A nanobody against a VapC family toxin

The surface covered by this nanobody lay in the C-terminal part of its target, a VapC family toxin of a type II toxin-antitoxin system from Acidobacteriota. It was formed by helices and adjoining loops, with hydrophobic side chains set among charged and polar ones. All structures and effects described here were predicted, and no binding measurement contributed to them.

The target sequence was: MEKIIVDSSVAVKWFVIETDSIKAKQVLLEYKQGLWEFLAPDLIYAEYGNIIWKKQVFQGFDANDANSAIKDFQNIQFTMTPARSVFKEAFQIAVKYKRTFYDSLYLALSVRENCRFVTAGERFYNSVRADFPNIILLSNWQ

The starting nanobody was: DVQLQASGGGSVQAGGSLRLSCVASQNNIFAFYTGWYRQVPGSQRERVALILLDSPFYAGSVEGRFTISRDNAKNSIYLQMNNLKPEDSAVYYCRAAGGRLYWGQGTQVTVSS

Residues are numbered sequentially along each chain, not by an antibody scheme. Each variant was made from the best design so far and compared with it.

The first variant changed Y to M at position 33, in CDR1, and predicted affinity rose. The tyrosine had packed against target V111 and F132, whereas methionine touched only F132, and binder L50 and L52 also lost contacts. A flexible side chain may have fitted more easily, but the contacts did not explain the gain. M33 was carried forward.

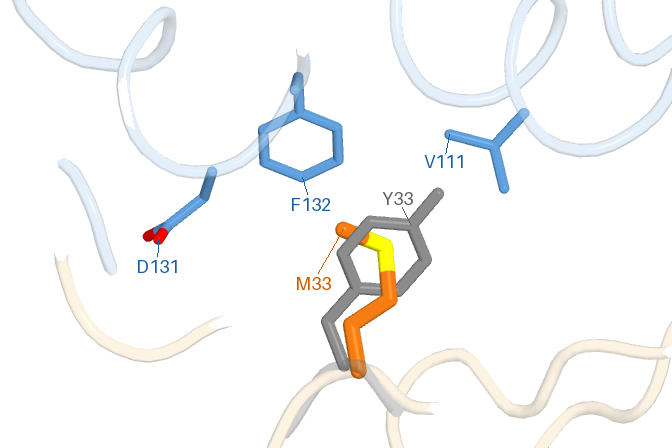
Y to M at position 33 near V111, D131 and F132, with the old side chain gray, the new one orange and target residues blue. Dashes in these pictures mark polar contacts in a single prediction; the text follows the consensus of the predictions, so the two can differ.

Changing L to F at position 53, in CDR2, together with G to A at position 98, in CDR3, was expected to enhance affinity. Leucine had reached only target Q92, while the broader phenylalanine also covered I93 and K96. A98 gave up a backbone hydrogen bond to target D131, and binder F32 replaced L101 in packing against that aspartate. The added nonpolar coverage was a plausible cause, although neither mutation was tested alone. Both entered the best design so far.

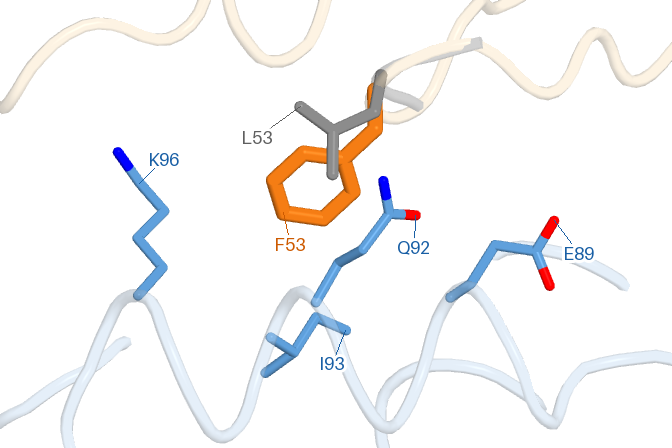
L to F at position 53, with target E89, Q92, I93 and K96.

With A to K at binder position 97, in CDR3, computed binding went down. Alanine had simply packed on target D131; lysine added a salt bridge to it and a hydrogen bond to the backbone of A130. However, binder G99 lost its hydrogen bond to D131, F32 left target Y97, and L101 left target P133. The long side chain apparently made its bonds at its neighbors' expense, and alanine stayed.

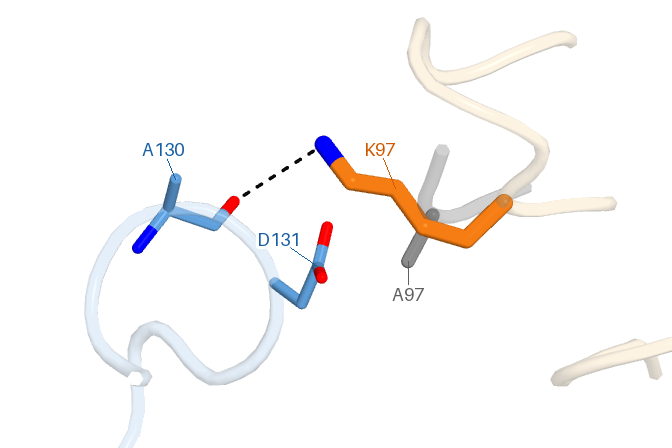
A to K at binder position 97, with target A130 and D131.

The mutation F to Y at position 57, in CDR2, left predicted affinity about the same. Tyrosine kept the packing on target V111 and R112 but not on E89, suggesting that this last contact was dispensable. Phenylalanine was retained.

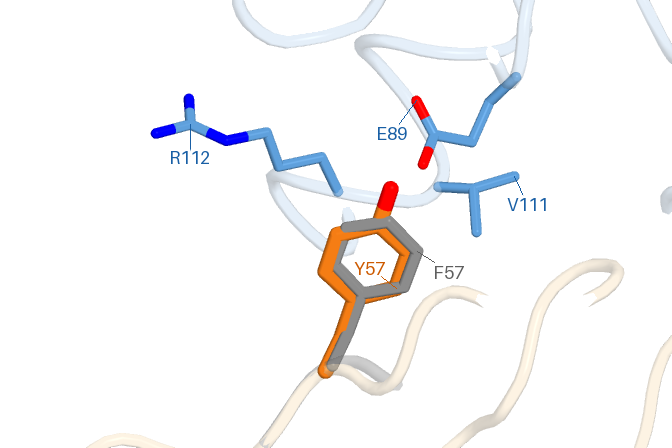
F to Y at position 57, with target E89, V111 and R112.

Next, F to T at position 53 was computed to be unfavorable. Threonine formed a hydrogen bond with target Q92 but no longer reached I93 or K96. An exposed hydrogen bond, competing with water, was probably poor compensation for the surface the ring had covered.

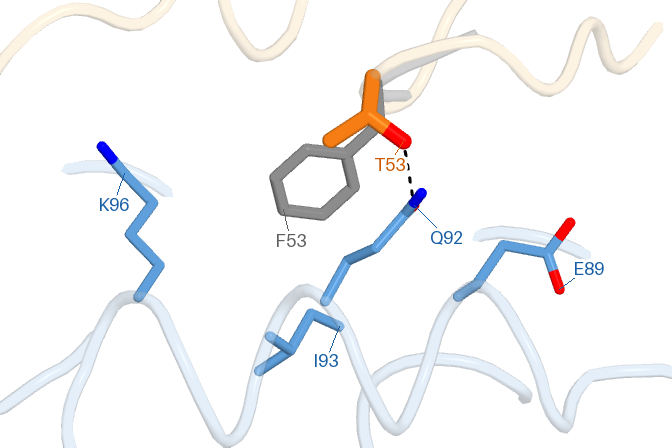
F to T at position 53, with target E89, Q92, I93 and K96.

When F to L at position 53 was combined with F to V at position 57, predicted affinity fell sharply. No reliable bound arrangement emerged, so the new contacts were unknown. Removing both CDR2 rings may have left too little packing on target I93 and V111, but the blame could not be divided.

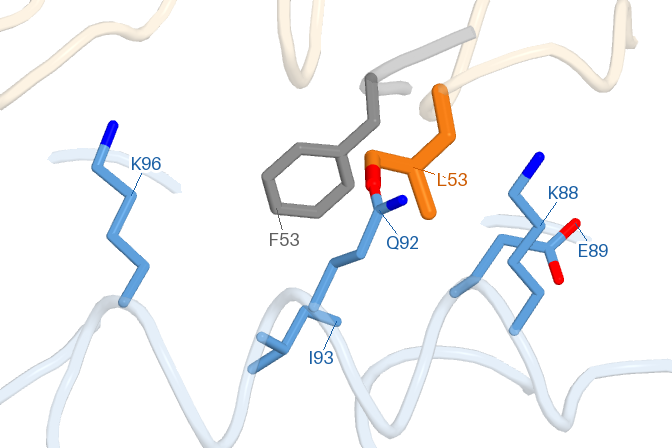
F to L at position 53, with target K88, E89, Q92, I93 and K96.

L to A at position 101, in CDR3, was expected to reduce affinity. Leucine had rested against target P133, and alanine made no lasting contact. A methyl group seemed too short to reach the nonpolar proline ring.

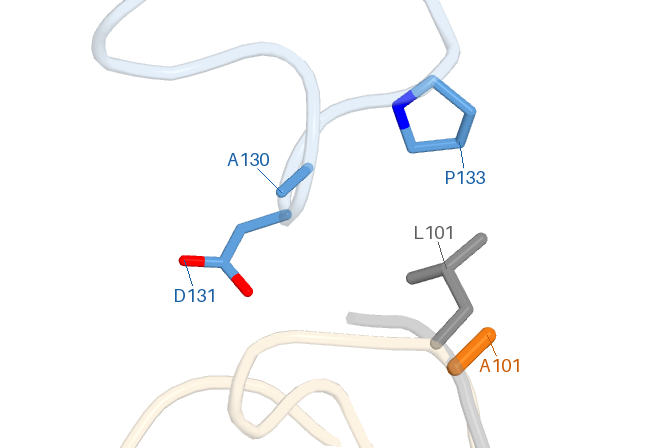
L to A at position 101, with target A130, D131 and P133.

Computed binding hardly moved with S to L at position 55, in CDR2. Leucine still packed on target E89 but could not make serine's hydrogen bond to it. Nearby, binder F53 traded K96 for E89, and F57 lost E89. The hydrogen bond thus appeared replaceable, though with no gain, serine stayed.

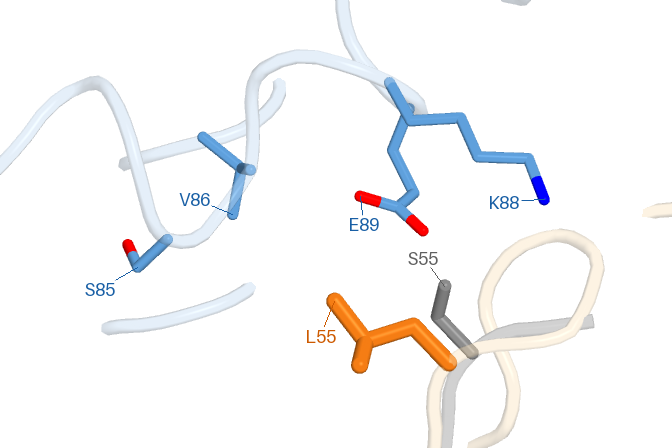
S to L at position 55, with target S85, V86, K88 and E89.

Pairing F to Q at position 57 with A to F at binder position 97 was computed to be strongly unfavorable. The nanobody could not be placed on the target with confidence. A polar amide may have suited target V111 poorly, or a ring may have crowded D131 where alanine had fitted.

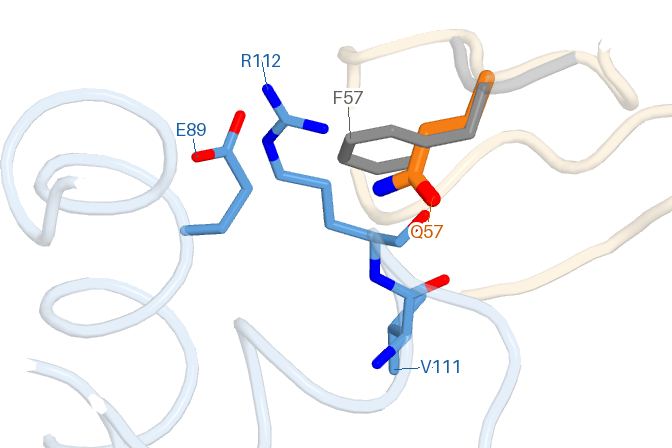
F to Q at position 57, laid onto the earlier design's pose, with target E89, V111 and R112.

After R to K at position 100, in CDR3, predicted affinity was essentially unchanged. Both positively charged side chains only grazed target A130 and D131, so there was probably little to gain or lose. Arginine was kept.

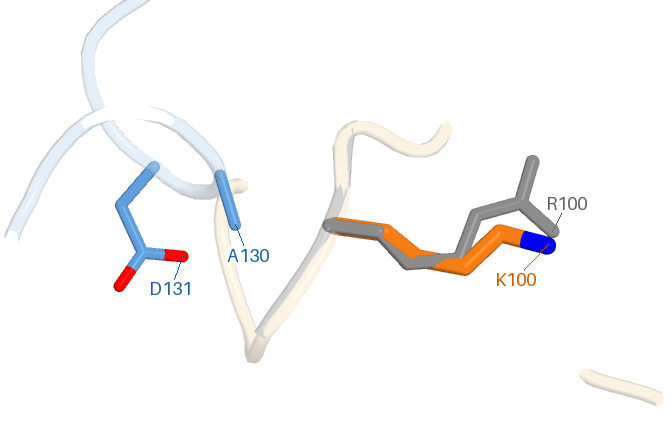
R to K at position 100, with target A130 and D131.

Changing F to W at position 32, in CDR1, made computed binding go down. Tryptophan packed against the same target residues as phenylalanine, K96, Y97, D131 and F132, and binder M33 even gained contact with D131. The contacts offered no explanation, although the larger ring may have fitted less comfortably.

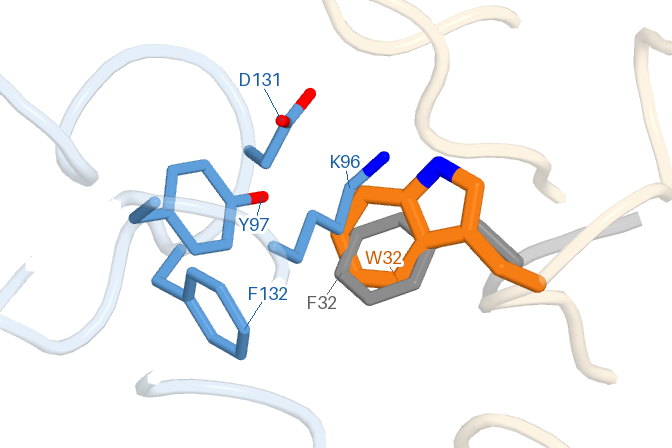
F to W at position 32, with target K96, Y97, D131 and F132.

A variant carrying F to I at position 53 and R to K at position 100 was expected to reduce affinity. Isoleucine held target Q92 but lost I93 and K96, while the lysine remained peripheral. Since K100 alone had been neutral, position 53 was the likely cause, and hydrophobicity without the ring's reach seemed insufficient.

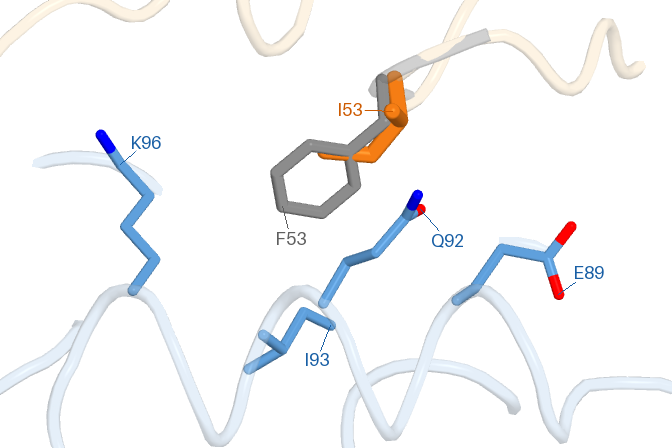
F to I at position 53, with target E89, Q92, I93 and K96.

With F to L at position 57 and R to Y at position 100, predicted affinity fell a long way. Leucine kept target V111 and R112 and lost E89, while Y100, like arginine, scarcely met the target. Y57 had shown the same pattern harmlessly, so these contacts did not account for the drop. Losing the flat ring or the positive charge may have mattered.

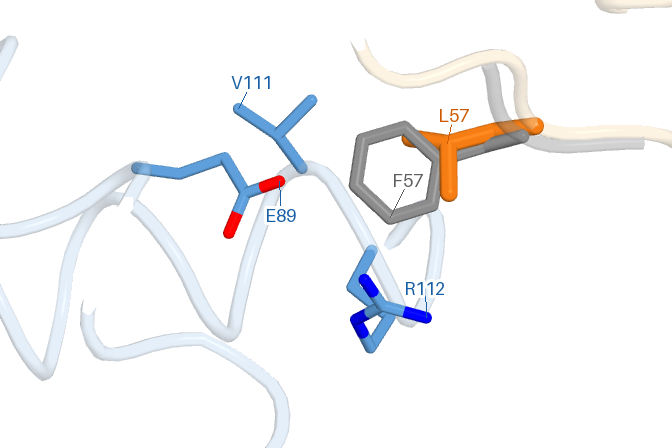
F to L at position 57, with target E89, V111 and R112.

The combination of F to Y at position 32 and F to L at position 57 was computed to be unfavorable. Y32 kept only target K96, losing Y97, D131 and F132, and L57 again lost E89. The hydroxyl may have been hard to bury among the target's aromatic rings, though either mutation could have contributed.

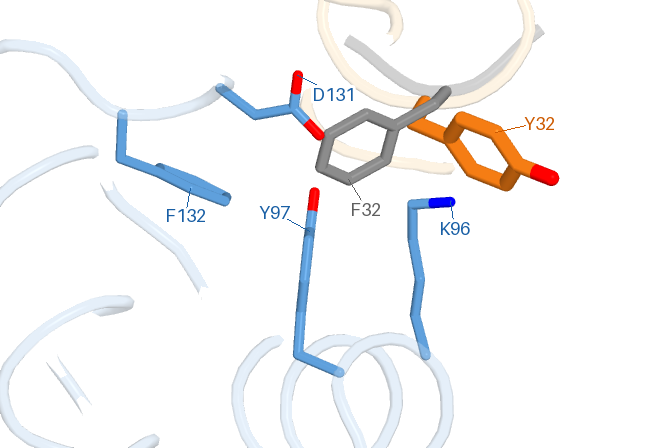
F to Y at position 32, with target K96, Y97, D131 and F132.

G to I at position 99, in CDR3, was expected to reduce affinity greatly. Glycine's backbone hydrogen bond to target D131 disappeared, and isoleucine found no stable partner. Binder F32, A97 and L101 also lost packing, on target Y97, D131 and P133 respectively. A branched side chain probably prevented the close approach or loop shape that glycine allowed.

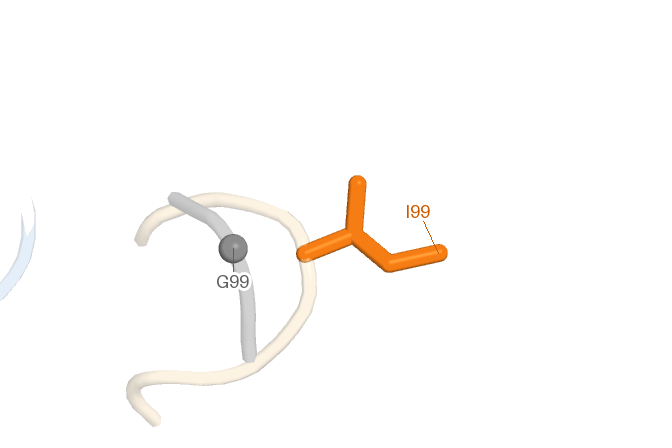
G to I at position 99, with the old binder laid onto the new pose and no target residue near enough to draw.

For F to D at position 53, computed binding went down steeply. No dependable model of the complex was obtained. Aspartate removed the ring that had covered target Q92, I93 and K96, and its negative charge may have been unwelcome near I93 and E89.

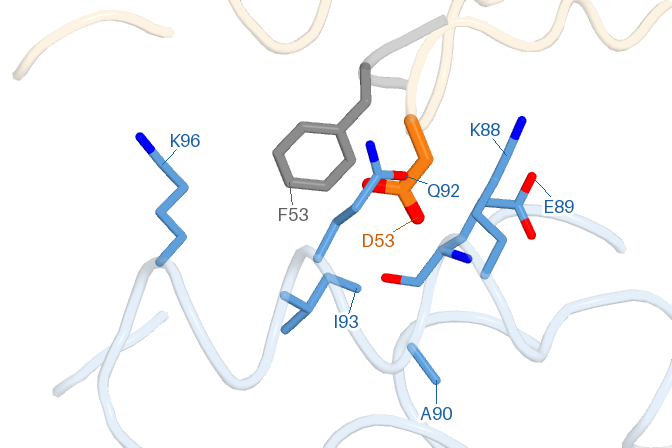
F to D at position 53, laid onto the earlier design's pose, with target K88, E89, A90, Q92, I93 and K96.

Together, R to A at position 100 and L to I at position 101 had little effect on predicted affinity. A100 stayed at the margin, while isoleucine preserved the packing on target P133 and added D131. The charge at 100 therefore seemed unnecessary, at least in this pairing. Neither mutation was adopted.

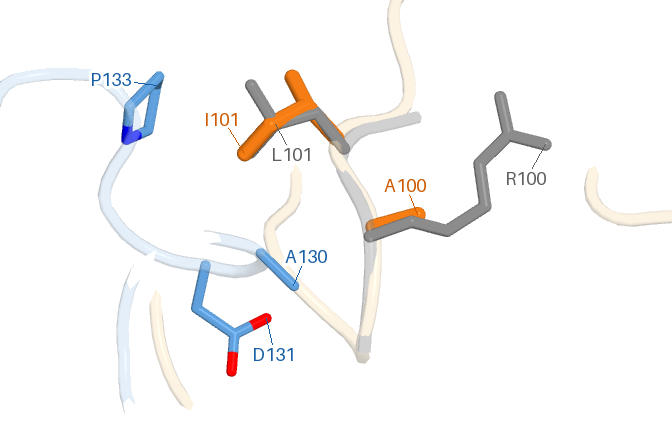
L to I at position 101 and R to A at position 100, with target A130, D131 and P133.

F to M at position 32, with L to Y at position 50 in CDR2, was computed to be highly unfavorable. Methionine only brushed target K96 and lost Y97, D131 and F132. Y50 packed on target V111, which leucine had hardly reached. Lost aromatic packing was a likely cause, but crowding by Y50 could not be excluded.

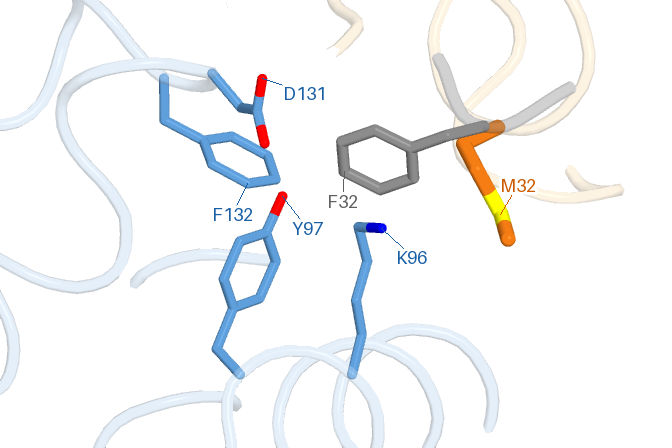
F to M at position 32, with target K96, Y97, D131 and F132.

The best design overall carried Y to M at position 33, L to F at position 53 and G to A at position 98. Its interface was modelled with confidence, and its predicted affinity was far above that of the starting nanobody.

Its sequence was: DVQLQASGGGSVQAGGSLRLSCVASQNNIFAFMTGWYRQVPGSQRERVALILFDSPFYAGSVEGRFTISRDNAKNSIYLQMNNLKPEDSAVYYCRAAAGRLYWGQGTQVTVSS

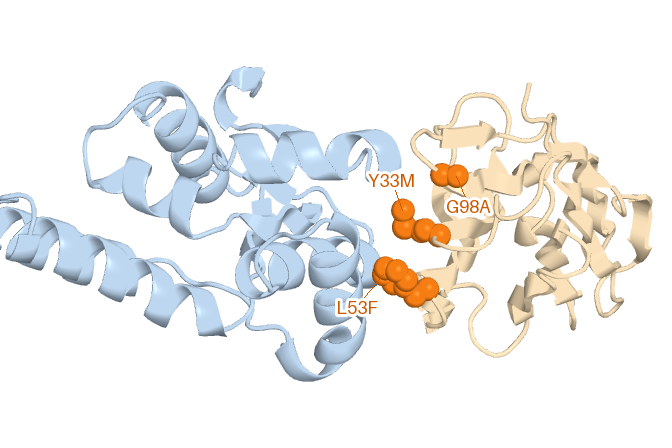
The final complex, with the target pale blue, the binder pale orange and the side chains that differ from the start as orange spheres.

The predictions favored a binder that laid aromatic rings across this surface: phenylalanine at 32 against target Y97 and F132, phenylalanine at 53 over Q92, I93 and K96, and phenylalanine or tyrosine at 57 on V111 and R112. Methionine was preferred to tyrosine at 33. Binder L52 packed on V111 and F132, and framework R47 hydrogen-bonded to the V111 backbone, but neither was varied. In CDR3, the predictions favored small residues beside target D131, namely alanine at 97 and glycine at 99, and leucine or isoleucine at 101 to reach P133. Positions 55 and 100 tolerated some change. The choices to avoid were smaller or polar side chains at 53, tryptophan at 32, bulk at 97 or 99, truncation at 101, and new polar bonds made at the cost of existing packing.